# Fitting a minibinder to a Saccharibacillus thioredoxin family protein

The surface our binder covers is largely helical, with nonpolar side chains lying among arginines and other polar groups. It belongs to a thioredoxin family protein from Saccharibacillus, and the sequence used may be just one domain.

Target sequence: MRPPQHVRNSVRGQAGTCHLASRFHAGRRPQTRRGGAIAVVRESTERELLGWIEAGERRIIVFGHTPFCGTCRVARRMLEVVEQMNPEIDIYALDLNFAPEFIQKYRVRSTPSLSVFEPGTRGEPRTAYAMQSVPYLLDFIG

Starting binder, 80 residues: DDDDDDDDERYDRGAEILIEAFADVFEEEKDDMDEEERREFRNLFRNQLAAFAGVSFEEFQRKMPGEQREEFRKFMEKFA

The two are predicted to dock like this:
Amino acid sequence: MRPPQHVRNSVRGQAGTCHLASRFHAGRRPQTRRGGAIAVVRESTERELLGWIEAGERRIIVFGHTPFCGTCRVARRMLEVVEQMNPEIDIYALDLNFAPEFIQKYRVRSTPSLSVFEPGTRGEPRTAYAMQSVPYLLDFIG
Amino acid sequence: DDDDDDDDERYDRGAEILIEAFADVFEEEKDDMDEEERREFRNLFRNQLAAFAGVSFEEFQRKMPGEQREEFRKFMEKFA
């Protein structure tokens, strides 16, 4: 045993994995997927969404927006980040100018809005209007 | 040193995942952003990182090891 004894190898455990450093090295080559299957807050129609909500088979998350809404633009960016952080979350954008039935049925009062329809709840959503932060949205969506 | 170093990766992954998500969104959308929109995106990113970390953006950046801090600073310049 030539080394004095078991060096604790404290350097070995730390040398291996600086996740932030690896994040910045390769220029983030996502392996052929540019934004992960193009699942970034995709625009949808009222008819599609109402159909999926009525089916009640999976969680449906609806981002209500309108043209010329500056806060909607910021909210969309935050929700895109949320989707990238949690690939199981699918967020659907709905232009409320073309969604009179959705507005009336779920009493959407303002834009931007985020409505979460849980499976089996028979169309009673949880709706948030204050898109405060990405951490808040992650907690709200749960 | 016995049992304490088994969970550290999960907490580091939270910040890494957030940074990755912002980078991916930016790379997809940057060609559709003008200068004002890119500045707004950078400010949004800084604010969300600070909110996630529970400290100011400047403090978060200061806590990085020197090599990582320089790489992060170069990375943030992409949003300018």

Nothing here is measured: all structures are computed, and every effect on binding is a judgment drawn from how a prediction model rates the interface. Each step mutates the template, meaning the best design so far, and is compared with it. The model cannot place the starting binder on the target with confidence.

## Step 1: glutamine 48 to isoleucine

The binder's Gln48 lies in helix 2, with no dependable contacts yet. With isoleucine, the predicted effect is negative, and the mutation is dropped. The placement remains uncertain, so contacts cannot explain the loss.

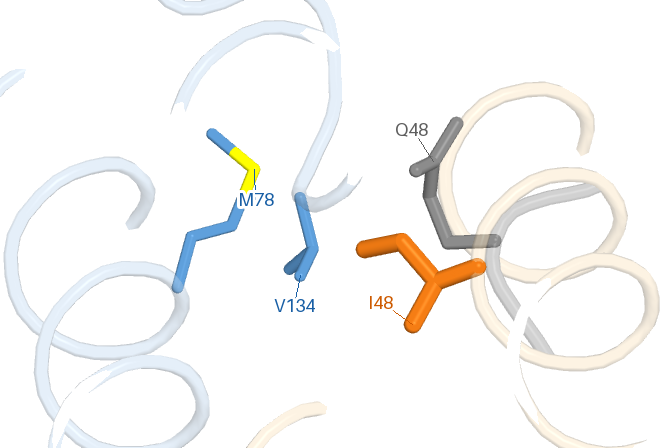
Glutamine 48 to isoleucine near target Met78 and Val134, with the old side chain gray, the new one orange and target residues blue. In every panel, a dashed line is a polar contact in that particular model; only those that persist from model to model count as bonds in the text.

## Step 2: glutamate 37 to alanine

Glu37, also in the binder's helix 2, likewise has no reliable partner. The alanine variant ranks worse and is set aside. It removes a negative charge, but with neither design firmly placed, we cannot say what that charge does.

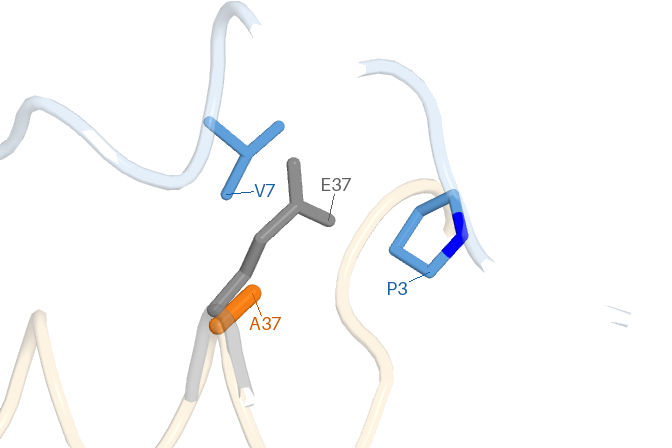
Glutamate 37 to alanine, with target Pro3 and Val7.

## Step 3: glutamate 28 to serine

The binder's Glu28 sits in helix 1, its contacts equally undefined. Serine gives a better predicted binder, which becomes the template. The model now settles on a placement, in which Ser28 grazes target Ile38. A small, neutral side chain may fit beside this nonpolar loop residue more easily than a long, charged one.

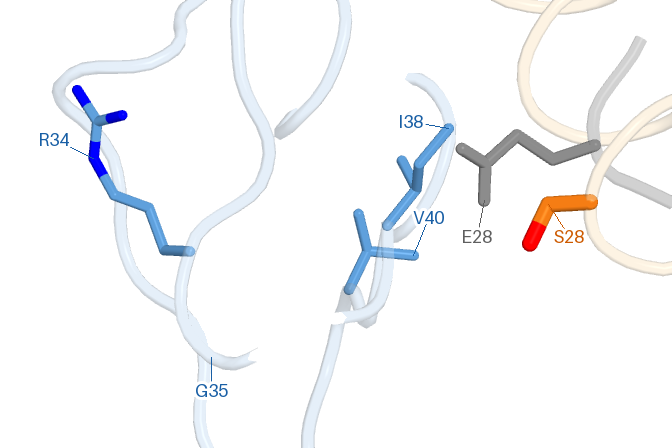
Glutamate 28 to serine, with target Arg34, Gly35, Ile38 and Val40.

## Step 4: valine 25 to isoleucine and glutamate 29 to arginine

In the binder's helix 1, Val25 rests against target Glu80 and Val81. Glu29 forms a salt bridge with target Arg77, while also lying near the like-charged Glu80. The double mutant is far less likely to bind, by the model, and is discarded. It has no dependable placement, and this step alone cannot divide the blame.

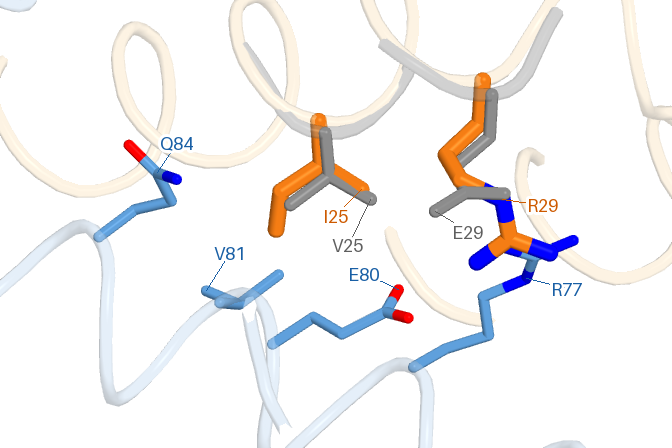
Valine 25 to isoleucine and glutamate 29 to arginine, with target Arg77, Glu80, Val81 and Gln84.

## Step 5: glutamate 29 to arginine

Now only the binder's Glu29, the partner of target Arg77, changes. The predicted effect is strongly negative, so the template stands. The placement again dissolves, showing that this mutation is enough to account for the previous result. Arginine might have paired with target Glu80, but replacing attraction to Arg77 with repulsion probably matters more.

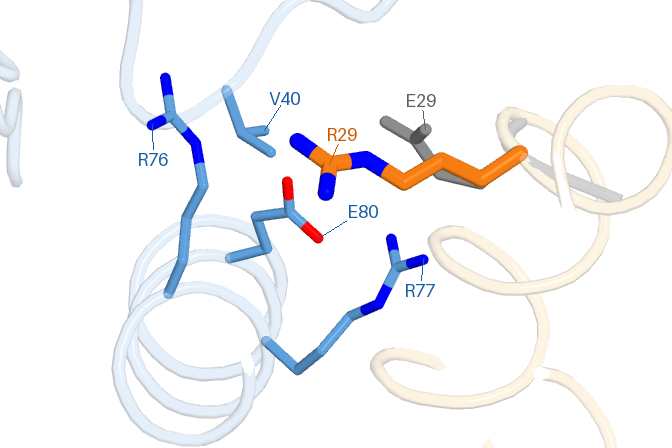
Glutamate 29 to arginine, with target Val40, Arg76, Arg77 and Glu80.

## Step 6: glutamate 37 to aspartate

In this template, the binder's Glu37 makes a salt bridge with target Arg73. Aspartate is expected to reduce affinity sharply and is not kept. The model loses its confidence in the complex. Aspartate has the same charge but is one carbon shorter, so it may fail to reach Arg73 in this arrangement.

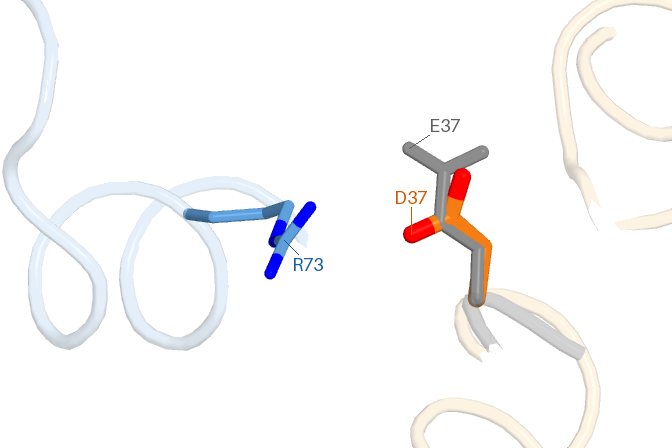
Glutamate 37 to aspartate, with target Arg73.

## Step 7: glutamate 16 to isoleucine

Glu16, in the binder's helix 1, lies against target Leu20 and Arg23. Isoleucine makes a poorer predicted binder and is rejected. It only brushes Leu20, and the binder shifts: its Ala51 meets target Pro135, while its Glu40 loses a salt bridge to target Arg73. The cost may come from this wider rearrangement around a bulky, branched side chain.

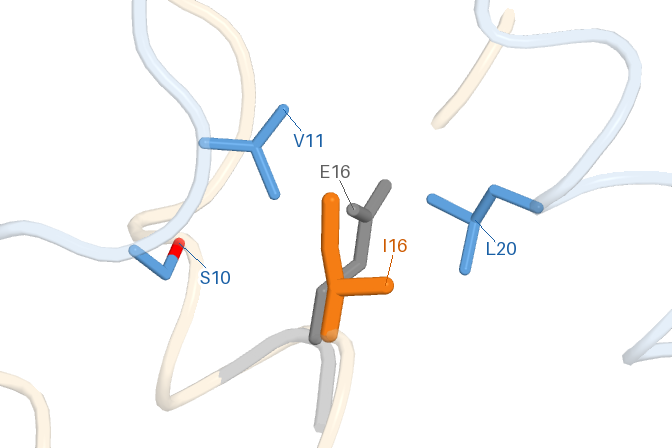
Glutamate 16 to isoleucine, with target Ser10, Val11 and Leu20.

## Step 8: glutamine 68 to methionine

From helix 4, the binder's Gln68 hydrogen bonds to the backbone of target Ala21. The methionine variant ranks about the same, and glutamine stays. The binder moves, and Met68 leans on target Gln5. The new contact may offset the lost hydrogen bond.

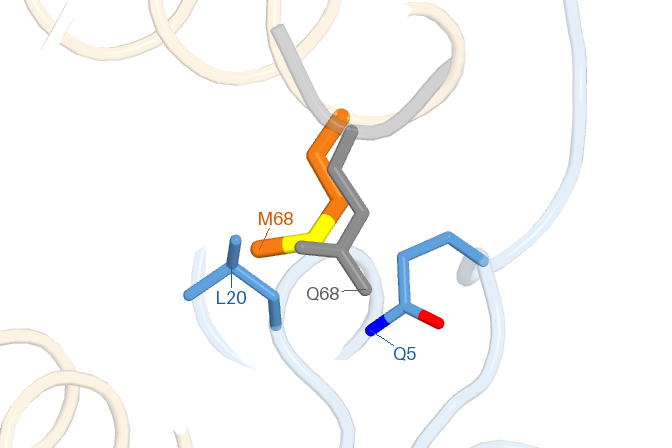
Glutamine 68 to methionine, with target Gln5 and Leu20.

## Step 9: alanine 21 to isoleucine

The binder's own Ala21, in helix 1, nestles against target Val81 and Gln84. With isoleucine the design ranks far worse and is abandoned. No reliable placement survives. The two helices probably approach so closely here that a methyl group fits and a larger side chain pushes them apart.

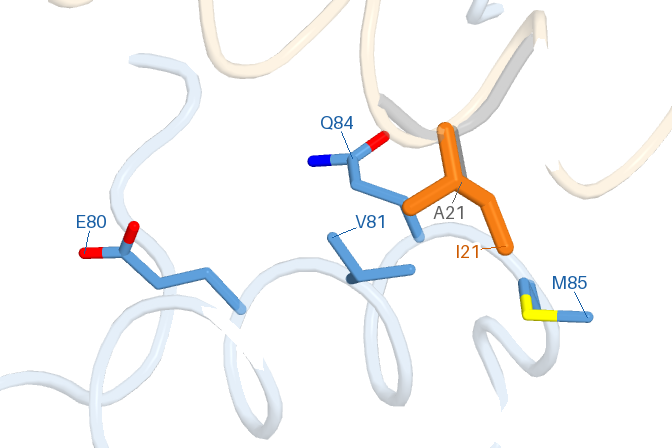
Alanine 21 to isoleucine, with target Glu80, Val81, Gln84 and Met85.

## Step 10: isoleucine 17 to lysine

Ile17, in the binder's helix 1, touches target Met85. Lysine is expected to enhance affinity and enters the template. The binder shifts, with Lys17 still against Met85. Lysine's hydrocarbon stem can plausibly preserve the nonpolar contact while its charged tip reaches water or a polar partner.

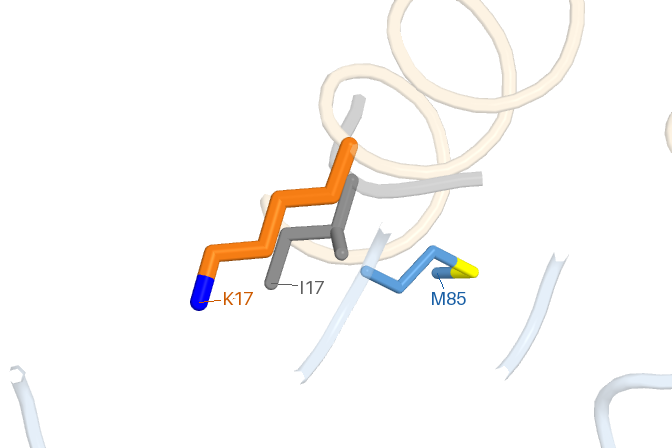
Isoleucine 17 to lysine, with target Met85.

## Step 11: leucine 18 to methionine

The neighboring binder residue, Leu18, contacts target Met85 and Val134. The methionine variant is more likely to bind, by the model, and is carried forward. Met18 keeps both partners as the binder resettles. Binder Ile19, Glu20 and Phe22 gain contact with target Leu20, Arg28 and Val134, respectively, while binder Phe52 leaves target Met85 and Leu138. A flexible, unbranched side chain may let helix 1 seat more comfortably.

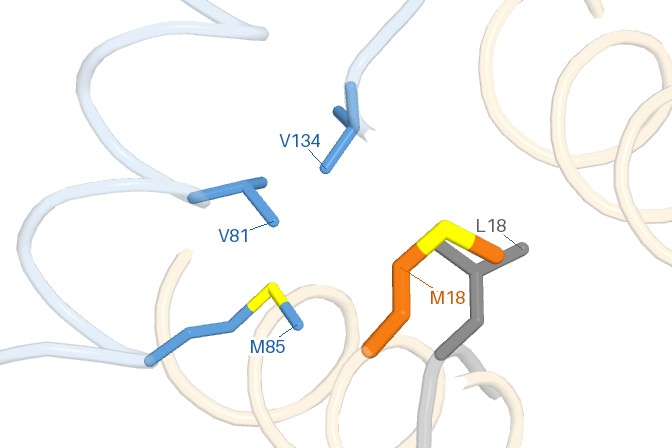
Leucine 18 to methionine, with target Val81, Met85 and Val134.

## Step 12: glutamate 27 to aspartate

The binder's Glu27, in helix 1, rests on target Pro30. Shortening it has a neutral predicted effect, and the template is unchanged. Asp27 has no lasting partner, which suggests that the proline contact contributes little.

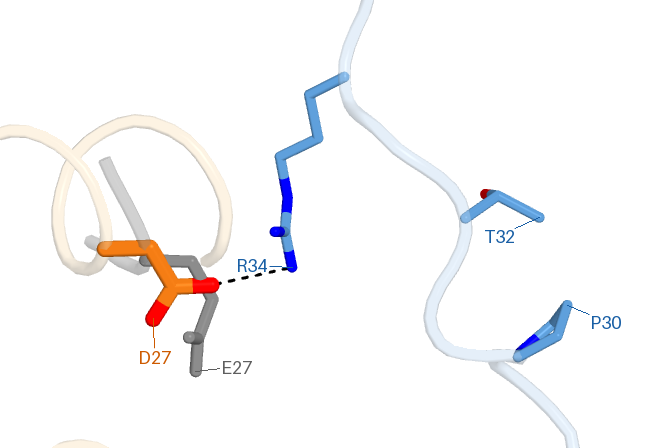
Glutamate 27 to aspartate, with target Pro30, Thr32 and Arg34.

## Step 13: phenylalanine 22 to histidine

Phe22, on the binder's helix 1, presses against target Val81 and Val134. Histidine yields a much poorer predicted binder and is dropped. The model can no longer position it reliably. A smaller, polar ring is probably ill suited to these valines, which offer its nitrogens no side-chain hydrogen bonds.

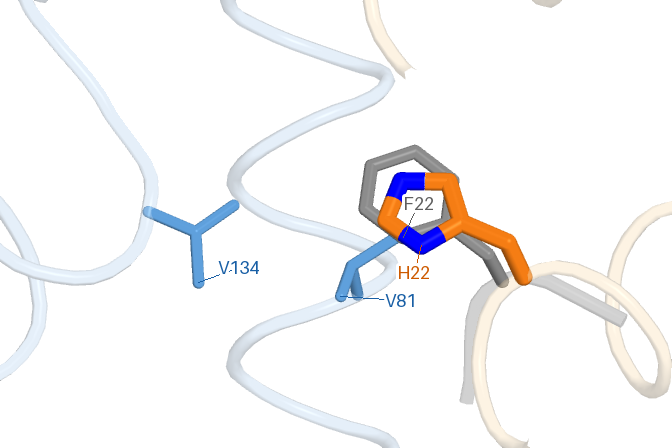
Phenylalanine 22 to histidine, with target Val81 and Val134.

## Step 14: glutamate 16 to glycine

The binder's Glu16 now lies along target Arg23. With glycine, expected affinity is essentially unchanged, and glutamate is retained. Gly16 just skims target Arg23 and Pro30. In the shifted complex, binder Phe60 gains target Phe24, while binder Ile19, Glu27 and Leu44 lose target Leu20, Pro30 and Val74, respectively. Since the side chain seems dispensable, the earlier penalty more likely reflects isoleucine's presence than glutamate's absence.

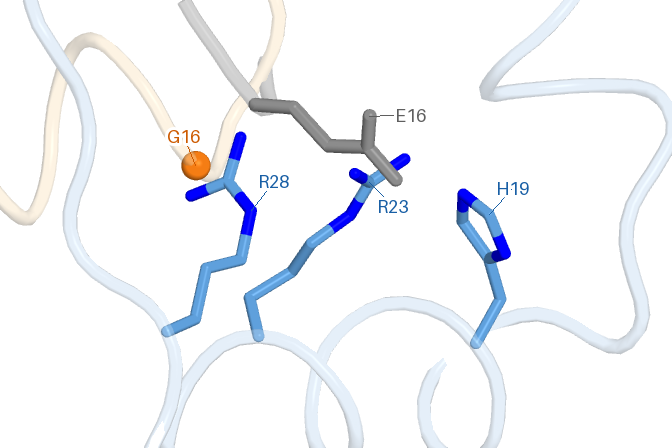
Glutamate 16 to glycine, with target His19, Arg23 and Arg28.

## Step 15: valine 25 to isoleucine and phenylalanine 41 to tyrosine

The binder's Val25 contacts target Glu80 and Val81, and its Phe41, in helix 2, lies against target Arg77. Together the mutations have a positive predicted effect, and both join the template. The new residues keep the same partners, although binder Phe22, Asp24 and Glu27 lose target Val134, Gln84 and Pro30, respectively. Isoleucine may fill more space, and tyrosine's hydroxyl may suit the arginine's polar surroundings. Neither is tested alone, so the credit belongs to the pair.

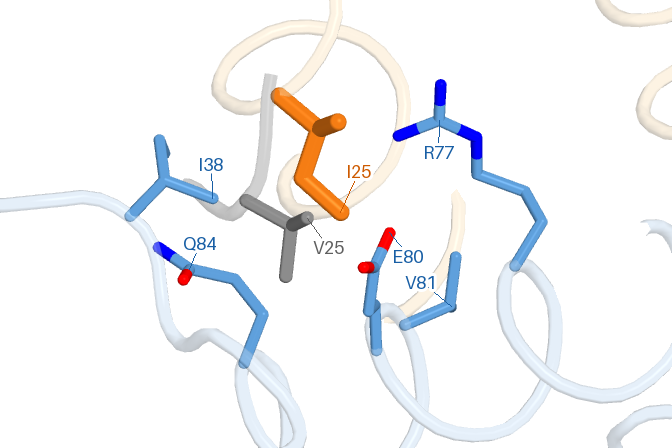
Valine 25 to isoleucine, with target Ile38, Arg77, Glu80, Val81 and Gln84.

## Step 16: aspartate 34 to serine and glutamate 37 to aspartate

Neither Asp34, in a binder loop, nor Glu37 holds a persistent target contact in this template. The variant ranks level with it and is not adopted. The new residues also make no lasting contact, though the binder shifts and its Ala21 loses target Val81. Both positions now appear peripheral.

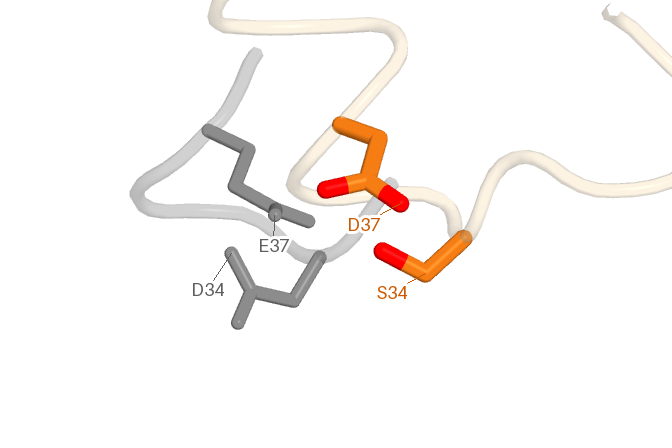
Aspartate 34 to serine and glutamate 37 to aspartate, with no target residue close enough to draw.

## Step 17: glutamate 9 to arginine

Glu9, early in the binder's helix 1, has no regular target partner. After the charge reversal the design is about as likely to bind, by the model, so the template stays. Arg9 finds no partner either, and a shift separates binder Pro65 from target Cys18. Charge probably matters little at an unpaired position.

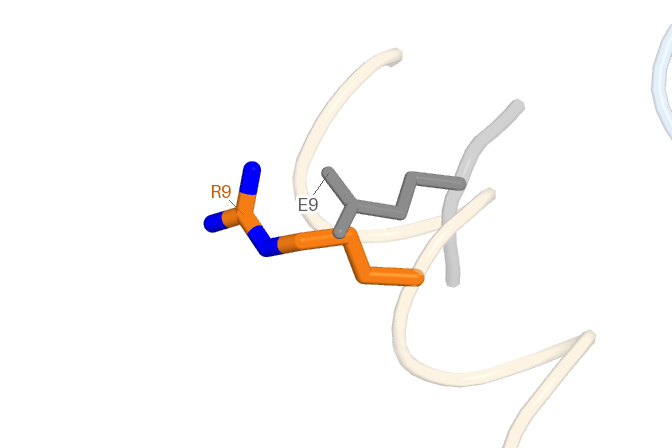
Glutamate 9 to arginine, with no target residue close enough to draw.

## Step 18: glutamate 37 to aspartate

The binder's Glu37, currently without a steady target contact, is shortened on its own. The predicted effect is negligible, and the mutation is not kept. Asp37 stays unengaged. As the binder shifts, its Asp24 touches target Gln31 and hydrogen bonds to that residue's backbone, and its Glu27 regains target Pro30. The same mutation is costly in step 6, presumably because Glu37 there bridges to target Arg73. A mutation's effect depends on its template.

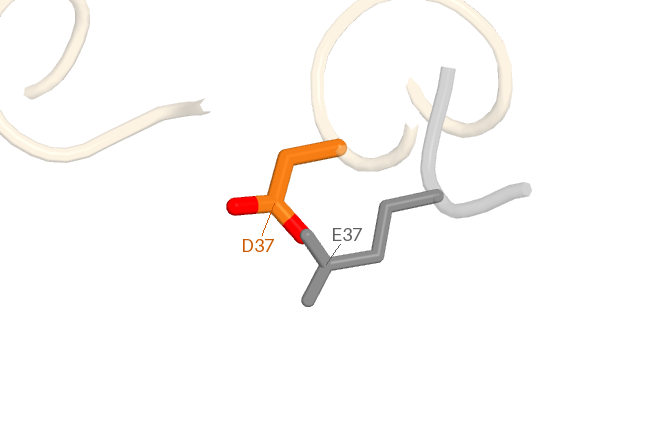
Glutamate 37 to aspartate, with no target residue close enough to draw.

## The resulting design

The best design comes from step 15 and carries Lys17, Met18, Ile25, Ser28 and Tyr41. It ranks far better than the start, and its predicted interface is confident.

Final binder: DDDDDDDDERYDRGAEKMIEAFADIFESEKDDMDEEERREYRNLFRNQLAAFAGVSFEEFQRKMPGEQREEFRKFMEKFA

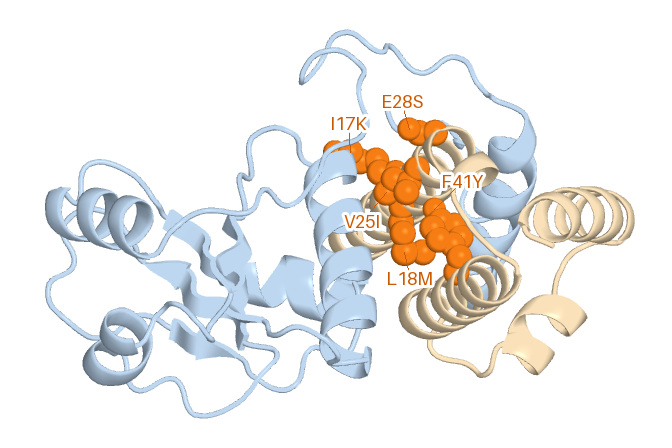
The whole final complex, with the target pale blue, the binder pale orange and side chains that differ from the start as orange spheres.

## What this target wants from a binder

The predictions favor a closely fitted helix 1 against target Val81, Met85 and Val134. On the binder, that means small alanine at 21, nonpolar phenylalanine at 22 and flexible methionine at 18. Lysine suits position 17, where in the final model it also hydrogen bonds to the backbone of target Met85. Serine is preferred to glutamate at 28, and Ile25 and Tyr41 are favored as a pair.

The modelled interface also pairs binder acids with target arginines: Glu29 with Arg77, Glu40 with Arg73, Asp8 with Arg12 and Glu16 with Arg23. Glu29 has the strongest support, whereas Glu16 appears dispensable. Binder Ile19, Phe45, Phe72 and Phe75 gather around target Phe24, and binder Ala51 and Phe52 cover target Pro135, though no mutation tests these contacts.

The predictions argue against bulk at binder position 21, a polar ring at 22, positive charge at 29 and isoleucine at 16 or, on the starting design, at 48. They also discourage shortening an acid such as Glu37 while it reaches a target arginine.